# Exploring a nanobody against HapK, replacement by replacement

The target is the REDY-like protein HapK from Sphingomonadaceae.

Target sequence: MARFHIVFNTAAKPGRGEEYSEWCRVQHFPDIMRVPGLVSAKRFKVMGKGGEDQDRFVAILEVECDDPRDVMREIGRRNGTPEMPGSDCYDPASVTVTFTELEGEWNAAA

Starting nanobody, numbered sequentially along the chain: QVQLVESGGGLVQAGGSLRLSCAASGANIIYFVMTWFRQAPGKEREFVAAVDRSGRKTTYLPSVKGRFTISRDNAKNTVYLQMSSLKPEDTAVYYCGGSLFSDARNEEDILYWGQGTQVTVSS

A model of the two together, with the target as the first chain:
């Protein structure tokens, strides 16, 4: 087994960023964390140049597995089912997914 | 359980047309970039076409660009490949694929595969 990060970039439908964040907090991310191989998840708001909300978000899923594609297949299988109910607050067409493998890690003043 | 089932293959003369369909069940295709790949006898499976989740961005193998059109009907949970000006070189088993990646040109990025449908183009 190895450690991977799966990086998502997504957008809420216009003006629905707070709704999307709340659904992620109470429903979607708890469901994601039950998927085998999940270690942790972090979700970030994308900031505009002046700090304004962009209704865009990044999520980083840390997974431990043999192949992170298997984790994504399971998420894809669960999406929109009772195990992982969907929402109409975001646009699935906005979603991009990148698989990454840890290449190095540096910590300040450990 | 996610299933992709292709149909619409068959025998056609060079210069002819076929429309392939790929019906999905067990998942909603709105979450996937949908693709077509093909495999001729004795060759590796190669990318043919992809359509993004919105249906507006399409990508094609250069040798089929202008002759093939990929499209999706999210209401019917179905993706299509309209093939025209067919050549004997297009003879292959055509596979429908689904991916969560935004760039689904590599076989490794396809999460779900159909069983394939045979297309044979006679000279």
């Amino acid at each position: 087994m190895a450690r991977f990060h799966i990086v998502f970039n997504t957008a809420a439908k216009p003006g629905r960023g707070e709704e999307y964040s709340e659904w992620c907090r109470v429903q979607h991310f708890p469901d994601i964390m039950r998927v085998p191989g999940l270690v942790s998840a972090k979700r970030f708001k994308v900031m505009g140049k002046g700090g304004e909300d962009q209704d865009r978000f990044v999520a980083i899923l840390e997974v431990e597995c043999d192949d992170p594609r298997d984790v994504m297949r399971e998420i894809g299988r669960r999406n929109g089912t009772p195990e992982m109910p969907g929402s109409d607050c975001y646009d699935p067409a906005s979603v991009t997914v990148t698989f990454t493998e840890l290449e190095g890690e540096w910590n300040a003043a450990a | 359980q996610v299933q992709l089932v292709e149909s619409g293959g068959g025998l056609v003369q060079a210069g002819g047309s076929l429309r392939l369909s790929c019906a999905a069940s067990g998942a909603n295709i709105i979450y996937f970039v949908m693709t077509w790949f093909r495999q001729a006898p004795g060759k590796e499976r190669e990318f043919v076409a992809a359509v993004d989740r919105s249906g507006r961005k399409t990508t094609y193998l250069p040798s089929v660009k202008g002759r093939f059109t990929i499209s999706r009907d999210n209401a019917k949970n179905t993706v299509y490949l309209q093939m025209s000006s067919l050549k004997p070189e297009d003879t292959a088993v055509y596979y429908c694929g689904g991916s969560l990646f935004s760039d689904a040109r590599n076989e490794e990025d396809i999460l779900y595969w159909g069983q394939g449908t045979q297309v044979t183009v006679s000279s």

All structures here are modeled, so every effect on binding is a prediction rather than a measurement.

## Leu100Arg + Phe101Thr

If the Leu100Arg + Phe101Thr variant were built, would it bind better than the starting nanobody? Probably not; it is predicted to fall short.

In the binder's CDR3 loop, Leu100 rests against the target's Met72, and Phe101 against its Val97 and Phe99. With a charged and a small polar side chain there, no reliable complex emerges. The nonpolar surface may suit them poorly, though neither can be blamed alone. The starting sequence remains the working design.

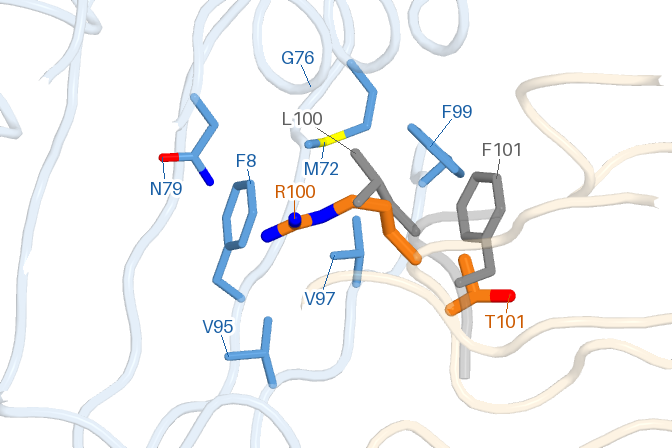
Leu100Arg + Phe101Thr near the target's Met72, Val97 and Phe99, with old side chains gray, new ones orange and target residues blue. Each close-up shows one of several predicted models, with close polar atoms joined by dashes; the text follows the consensus of the predictions, so the two can differ.

## Arg53Lys

How does predicted affinity respond to Arg53Lys? It holds steady.

Arg53, in CDR2, touches the target's Pro92, Ala93 and Val95 and hydrogen-bonds to the Val95 backbone. Lysine retains that bond and the Ala93 contact, which suggests that either long hydrogen-bond donor will do. The working design is unchanged.

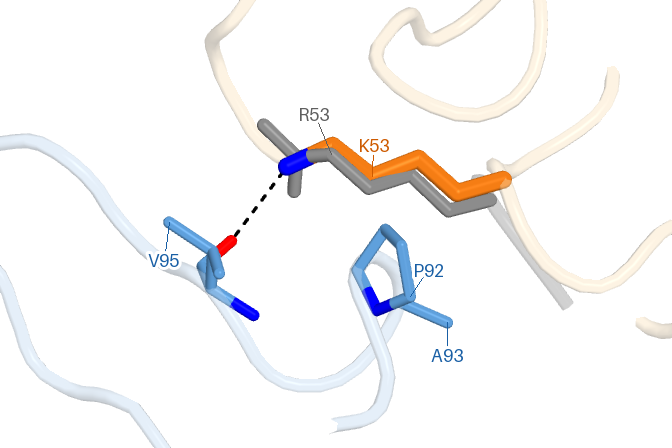
Arg53Lys beside the target's Pro92, Ala93 and Val95.

## Leu100Met

What is the call on Leu100Met: keep, cut or indifferent? Keep; predicted binding improves.

Both side chains lie against Met72 in a target helix, so no new partner explains the gain. Methionine is unbranched and more flexible than leucine, and may settle more comfortably on this nonpolar surface. Met100 enters the working design.

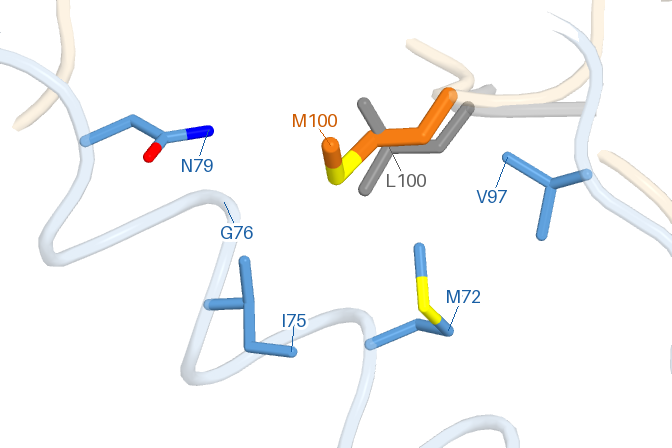
Leu100Met with the target's Met72, Ile75 and Val97.

## Ser102Asn

What is the likely effect of Ser102Asn? Probably no real change in binding.

Ser102, in CDR3, only grazes the target's Val95 and Thr96. Asparagine reaches further, hydrogen-bonding to the Val95 backbone and leaning on Thr96. The new bond may merely repay the cost of pulling an amide away from water. Serine stays.

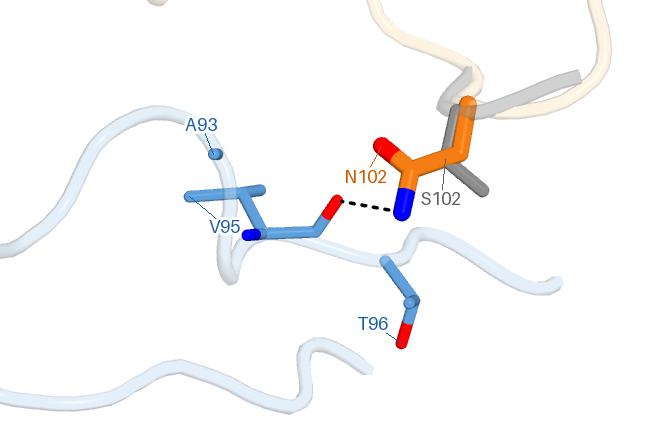
Ser102Asn near the target's Ala93, Val95 and Thr96.

## Tyr31Arg + Phe101Ala

Would Tyr31Arg + Phe101Ala leave binding unaffected? No, binding is predicted to rise.

Both positions actually give up contact. Tyr31, in CDR1, lies against the target's Asn79 and Gly80, whereas arginine just brushes Asn79 and Pro92. Alanine at 101 only skims the target's Val97, where phenylalanine covered both Val97 and Phe99.

The nanobody shifts, however. Its Met100 now meets the target's Val95 and Val97 and forms a backbone-to-backbone hydrogen bond with Val97, while its Val2, Phe32 and Arg53 lose contact with the target's Arg77, Gly76 and Pro92, respectively. Shedding bulk may let CDR3 approach the target's strand, but the two effects cannot be separated. Both replacements carry forward.

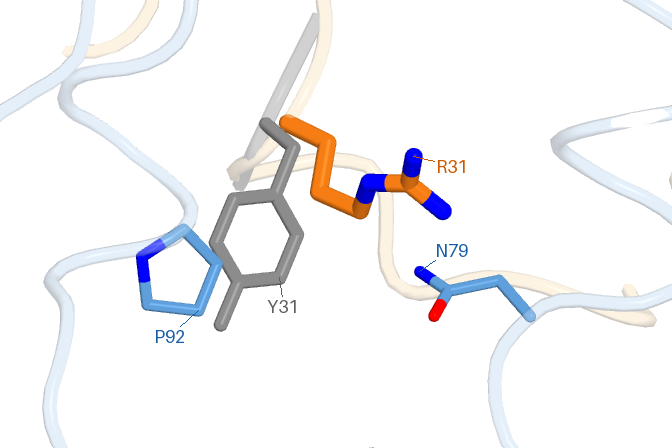
Tyr31Arg near the target's Asn79 and Pro92, with the old binder laid onto the new pose.

## Arg31Asn + Tyr112Asn

Would a variant carrying Arg31Asn + Tyr112Asn beat the working design? Probably not; it is predicted to fall far short.

The binder's Arg31 makes only glancing contacts, while Tyr112 in CDR3 rests against the target's Arg73. With asparagine at both, the complex cannot be placed with confidence. Losing the ring seems the likelier cause, since it has more contact to lose, but this pair cannot prove it. Neither replacement is kept.

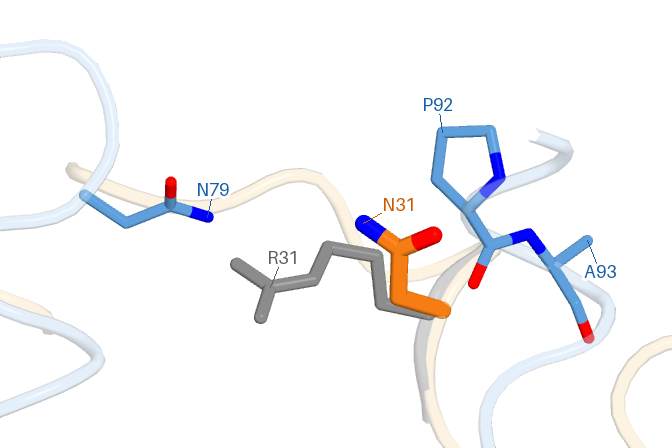
Arg31Asn overlaid on the earlier pose, near the target's Asn79, Pro92 and Ala93.

## Asp109Gln

What happens to predicted affinity with Asp109Gln? It rises.

Asp109, in CDR3, has no lasting contact with the target. Glutamine, longer and uncharged, reaches the strand residues Thr98 and Phe99 and hydrogen-bonds to the Phe99 backbone. Elsewhere, the binder's Ala101 gains a backbone-to-backbone bond with the target's Val97, and its Glu108 gains a salt bridge with the target's Arg69. An amide can both donate and accept hydrogen bonds, so it may help seat the whole loop along the strand. Gln109 joins the working design.

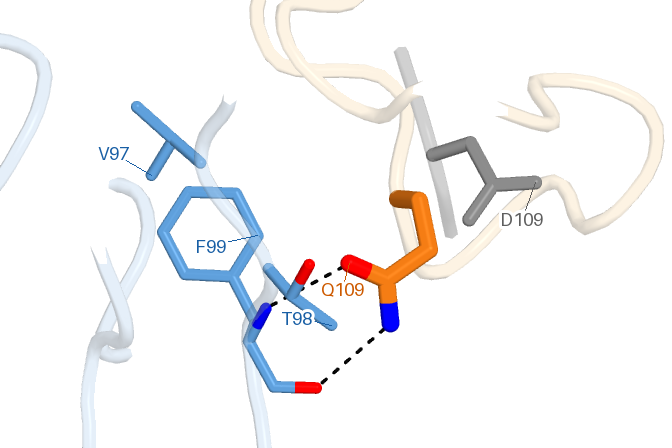
Asp109Gln alongside the target's Val97, Thr98 and Phe99.

## Tyr112Thr

Should Tyr112Thr be kept or cut, or does it make no difference? Cut; predicted binding worsens.

The binder's tyrosine offers a broad aromatic face to Arg73 in the target's helix, a common way of accommodating arginine. Threonine hardly reaches that residue, and the lost surface probably accounts for the drop. Tyr112 stays.

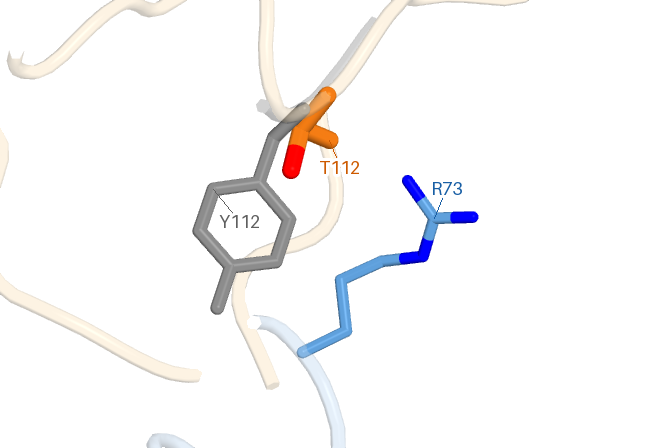
Tyr112Thr next to the target's Arg73.

## Met100Arg

What is Met100Arg likely to do? It is predicted to cause a large loss in binding.

The binder's Met100 nestles against the target's Val95 and Val97, with its backbone bonded to Val97. Arginine yields no dependable binding arrangement, as happened when it accompanied Thr101. It is long and flexible like methionine, but burying its charge against valines is probably too costly. Methionine is retained.

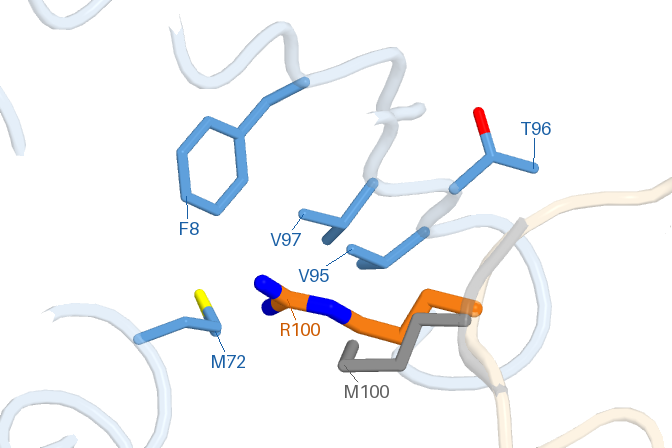
Met100Arg overlaid on the earlier pose, among the target's Met72, Val95 and Val97.

## Glu108Asp

Is it true that Glu108Asp would leave binding unaffected? Yes, in the prediction it is essentially unaffected.

Glu108, in CDR3, holds the target's Arg69 through a salt bridge and a hydrogen bond from its own backbone. Aspartate preserves both despite being one carbon shorter, perhaps because the flexible arginine can adjust. The working design keeps glutamate.

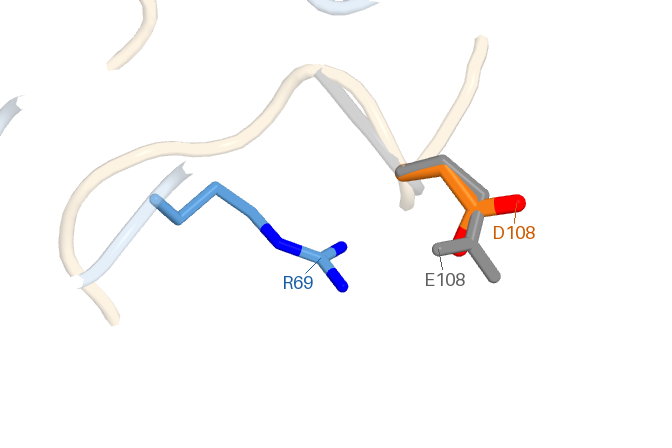
Glu108Asp facing the target's Arg69.

## Arg31Asp + Arg53Lys

Assuming Arg31Asp + Arg53Lys were made, would it outdo the working design? Most likely yes, according to the prediction.

At binder position 31, aspartate grazes the target's Pro92 just as arginine does. Lys53 keeps the bond to the target's Val95 backbone but lets go of Ala93, and the binder's Met100 loses its contact with Val95. These contacts do not explain the gain.

Lower positive charge might help near an arginine-bearing site. Still, Arg53Lys was neutral only in an earlier design, so Asp31 cannot take sole credit here. Both replacements are adopted.

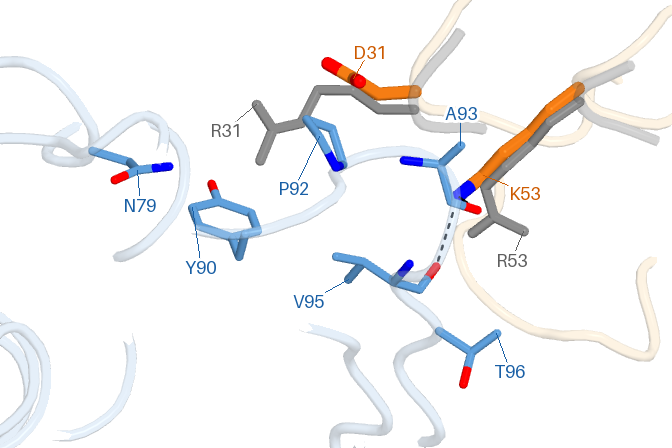
Arg31Asp + Arg53Lys around the target's Pro92, Ala93 and Val95.

## Ser102Lys + Tyr112Leu

How does Ser102Lys + Tyr112Leu change predicted affinity? It falls steeply.

The binder's Ser102 sits lightly by the target's Thr96, and its Tyr112 lies against the target's Arg73. The variant finds no convincing fit. Lysine adds bulk and charge beside the strand, while leucine removes the aromatic face, and either could be responsible. The working design stands.

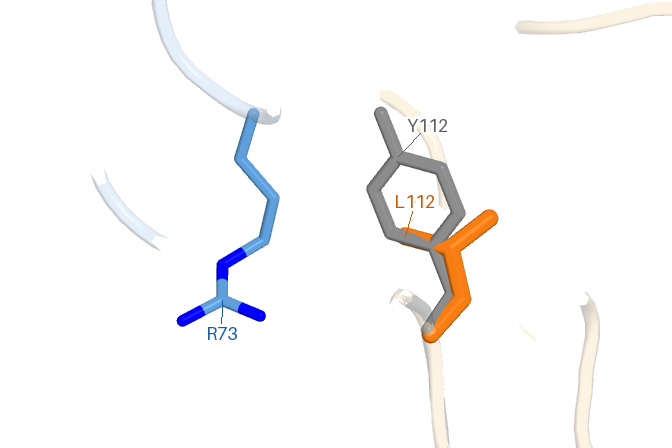
Tyr112Leu overlaid on the earlier pose, beside the target's Arg73.

## Ser102Pro

Is Ser102Pro one to keep, cut or shrug at? Cut; predicted binding worsens sharply.

Serine's faint contact with the target's Thr96 seems little to lose, yet with proline the model cannot settle on a complex. Proline restricts the backbone and lacks an amide hydrogen. It may therefore distort the binder's neighboring Met100 and Ala101, whose backbones bond to the target's Val97. Ser102 remains.

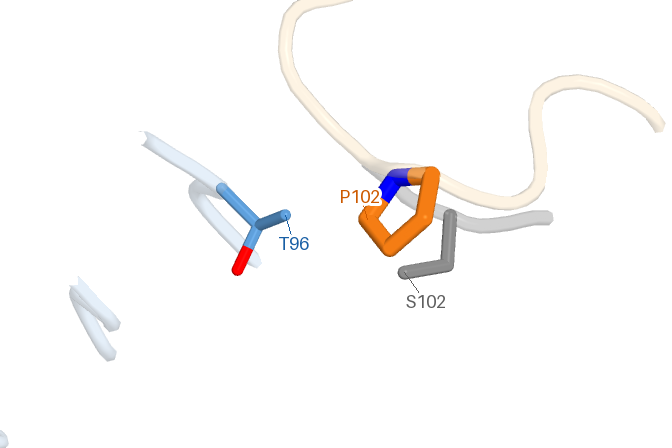
Ser102Pro overlaid on the earlier pose, near the target's Thr96.

## Leu111Val

What effect should be expected from Leu111Val? Likely a loss in binding.

Leu111, in CDR3, bridges the target's helix and strand, touching Arg69, Met72, Arg73 and Phe99. Valine preserves the Phe99 contact and the hydrogen bond from the binder's backbone to Arg73, but no longer fits snugly against the three helix residues. Being nonpolar is apparently not enough without leucine's reach. The replacement is dropped.

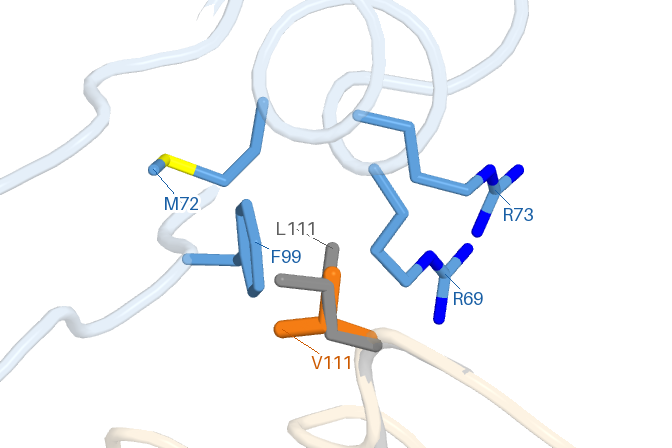
Leu111Val among the target's Arg69, Met72, Arg73 and Phe99.

## Gln109Met

Would binding be untouched by Gln109Met? No, it is predicted to drop a long way.

The binder's Gln109 leans on the target's Phe99 and bonds to its backbone. Methionine has a similar length but no amide, and gives no trustworthy complex. The missing bond may not be the whole story, since earlier designs managed without it when aspartate sat here. A nonpolar group beside the strand's polar backbone may carry its own cost. Glutamine stays.

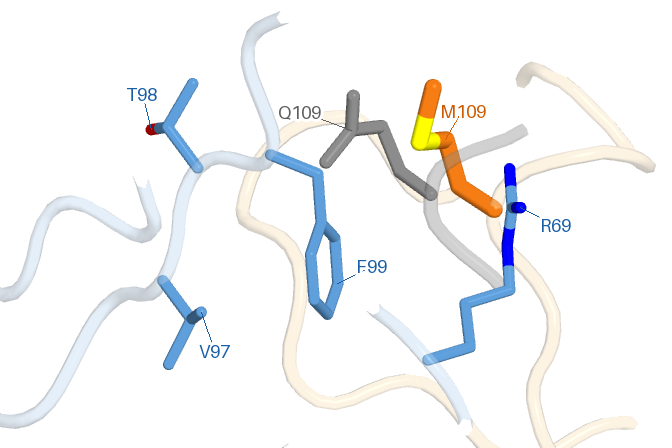
Gln109Met near the target's Arg69, Val97, Thr98 and Phe99.

## Ala101Trp + Leu111Asn

If Ala101Trp + Leu111Asn were built, would it bind better than the working design? Probably not; the prediction puts it far behind.

The binder's Ala101 bonds backbone to backbone with the target's Val97, and its Leu111 fills the space between helix and strand. The variant has no well-defined placement. Tryptophan could crowd the close approach to the strand, and asparagine puts a polar group where leucine fits well. Their shares of the loss are unknown, and neither is kept.

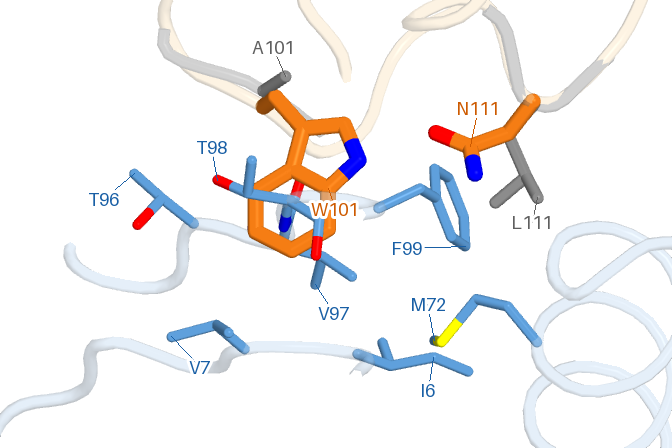
Ala101Trp + Leu111Asn overlaid on the earlier pose, by the target's Met72, Val97 and Phe99.

## Lys53Trp + Leu111Asp

Where does predicted affinity go with Lys53Trp + Leu111Asp? It falls a long way.

Again no credible complex forms. Tryptophan is a bulky, rigid substitute for the binder's Lys53, which bonds to the target's Val95 backbone. Aspartate at 111 might seem suited to the target's Arg69 and Arg73, but it would also bring charge against Met72 and Phe99. Either replacement could do the damage, and the working design takes neither.

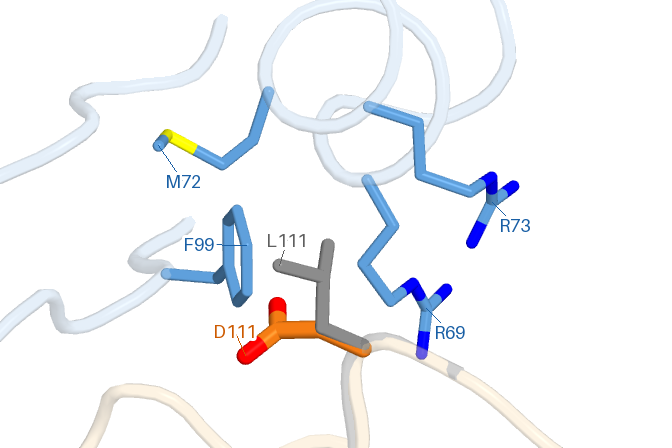
Leu111Asp overlaid on the earlier pose, amid the target's Arg69, Met72, Arg73 and Phe99.

## Asp31Val

What is the verdict on Asp31Val: keep, cut or indifferent? Indifferent; predicted binding is flat.

Valine in CDR1 sits more firmly against the target's Pro92 than aspartate does, and the binder's Met100 regains contact with the target's Val95. These additions bring no clear benefit, but the tie suggests that a negative charge at 31 is not essential. Asp31 stays.

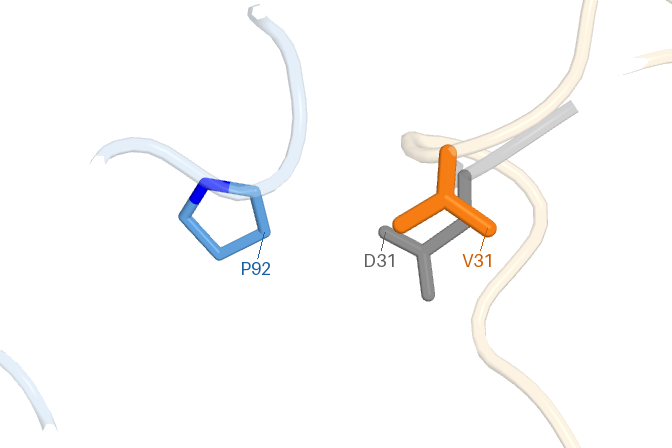
Asp31Val beside the target's Pro92.

## What the predictions favor against HapK

The best design overall carries Tyr31Asp + Arg53Lys + Leu100Met + Phe101Ala + Asp109Gln. It has a confidently modeled interface and is predicted to bind far better than the starting nanobody.

Final sequence: QVQLVESGGGLVQAGGSLRLSCAASGANIIDFVMTWFRQAPGKEREFVAAVDKSGRKTTYLPSVKGRFTISRDNAKNTVYLQMSSLKPEDTAVYYCGGSMASDARNEEQILYWGQGTQVTVSS

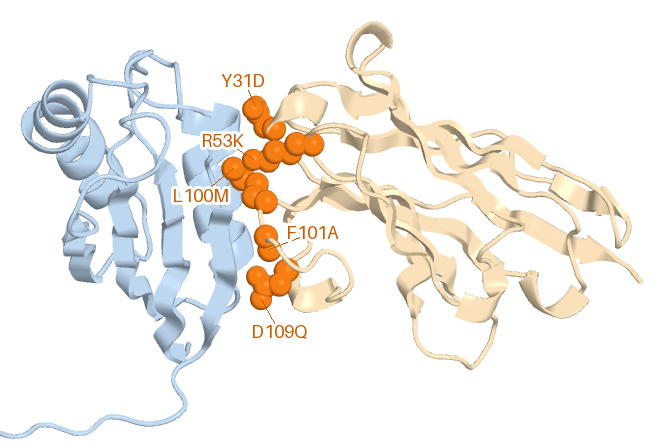
The whole final complex, with the target pale blue, the binder pale orange and side chains that differ from the start as orange spheres.

CDR3 carries most of the interface. Along the target's strand, the predictions favor a flexible, nonpolar methionine at binder position 100 and glutamine's amide at 109, bonded to the target's Val97 and Phe99 backbones respectively. Alanine at 101 also bonds to Val97, though its small size was never tested alone. On the target's helix, they favor an acidic residue at 108 for Arg69, leucine at 111 to span the gap to the strand, and tyrosine at 112 against Arg73. Outside CDR3, lysine or arginine at 53 can reach the target's Val95 backbone, while position 31 accepts aspartate or valine.

The predictions argue against arginine at binder position 100, proline at 102, methionine at 109 and shorter side chains at 111 or 112. Tryptophan at 53 or 101, lysine at 102 and polar residues at 111 are also suspect, although each was seen only alongside another replacement.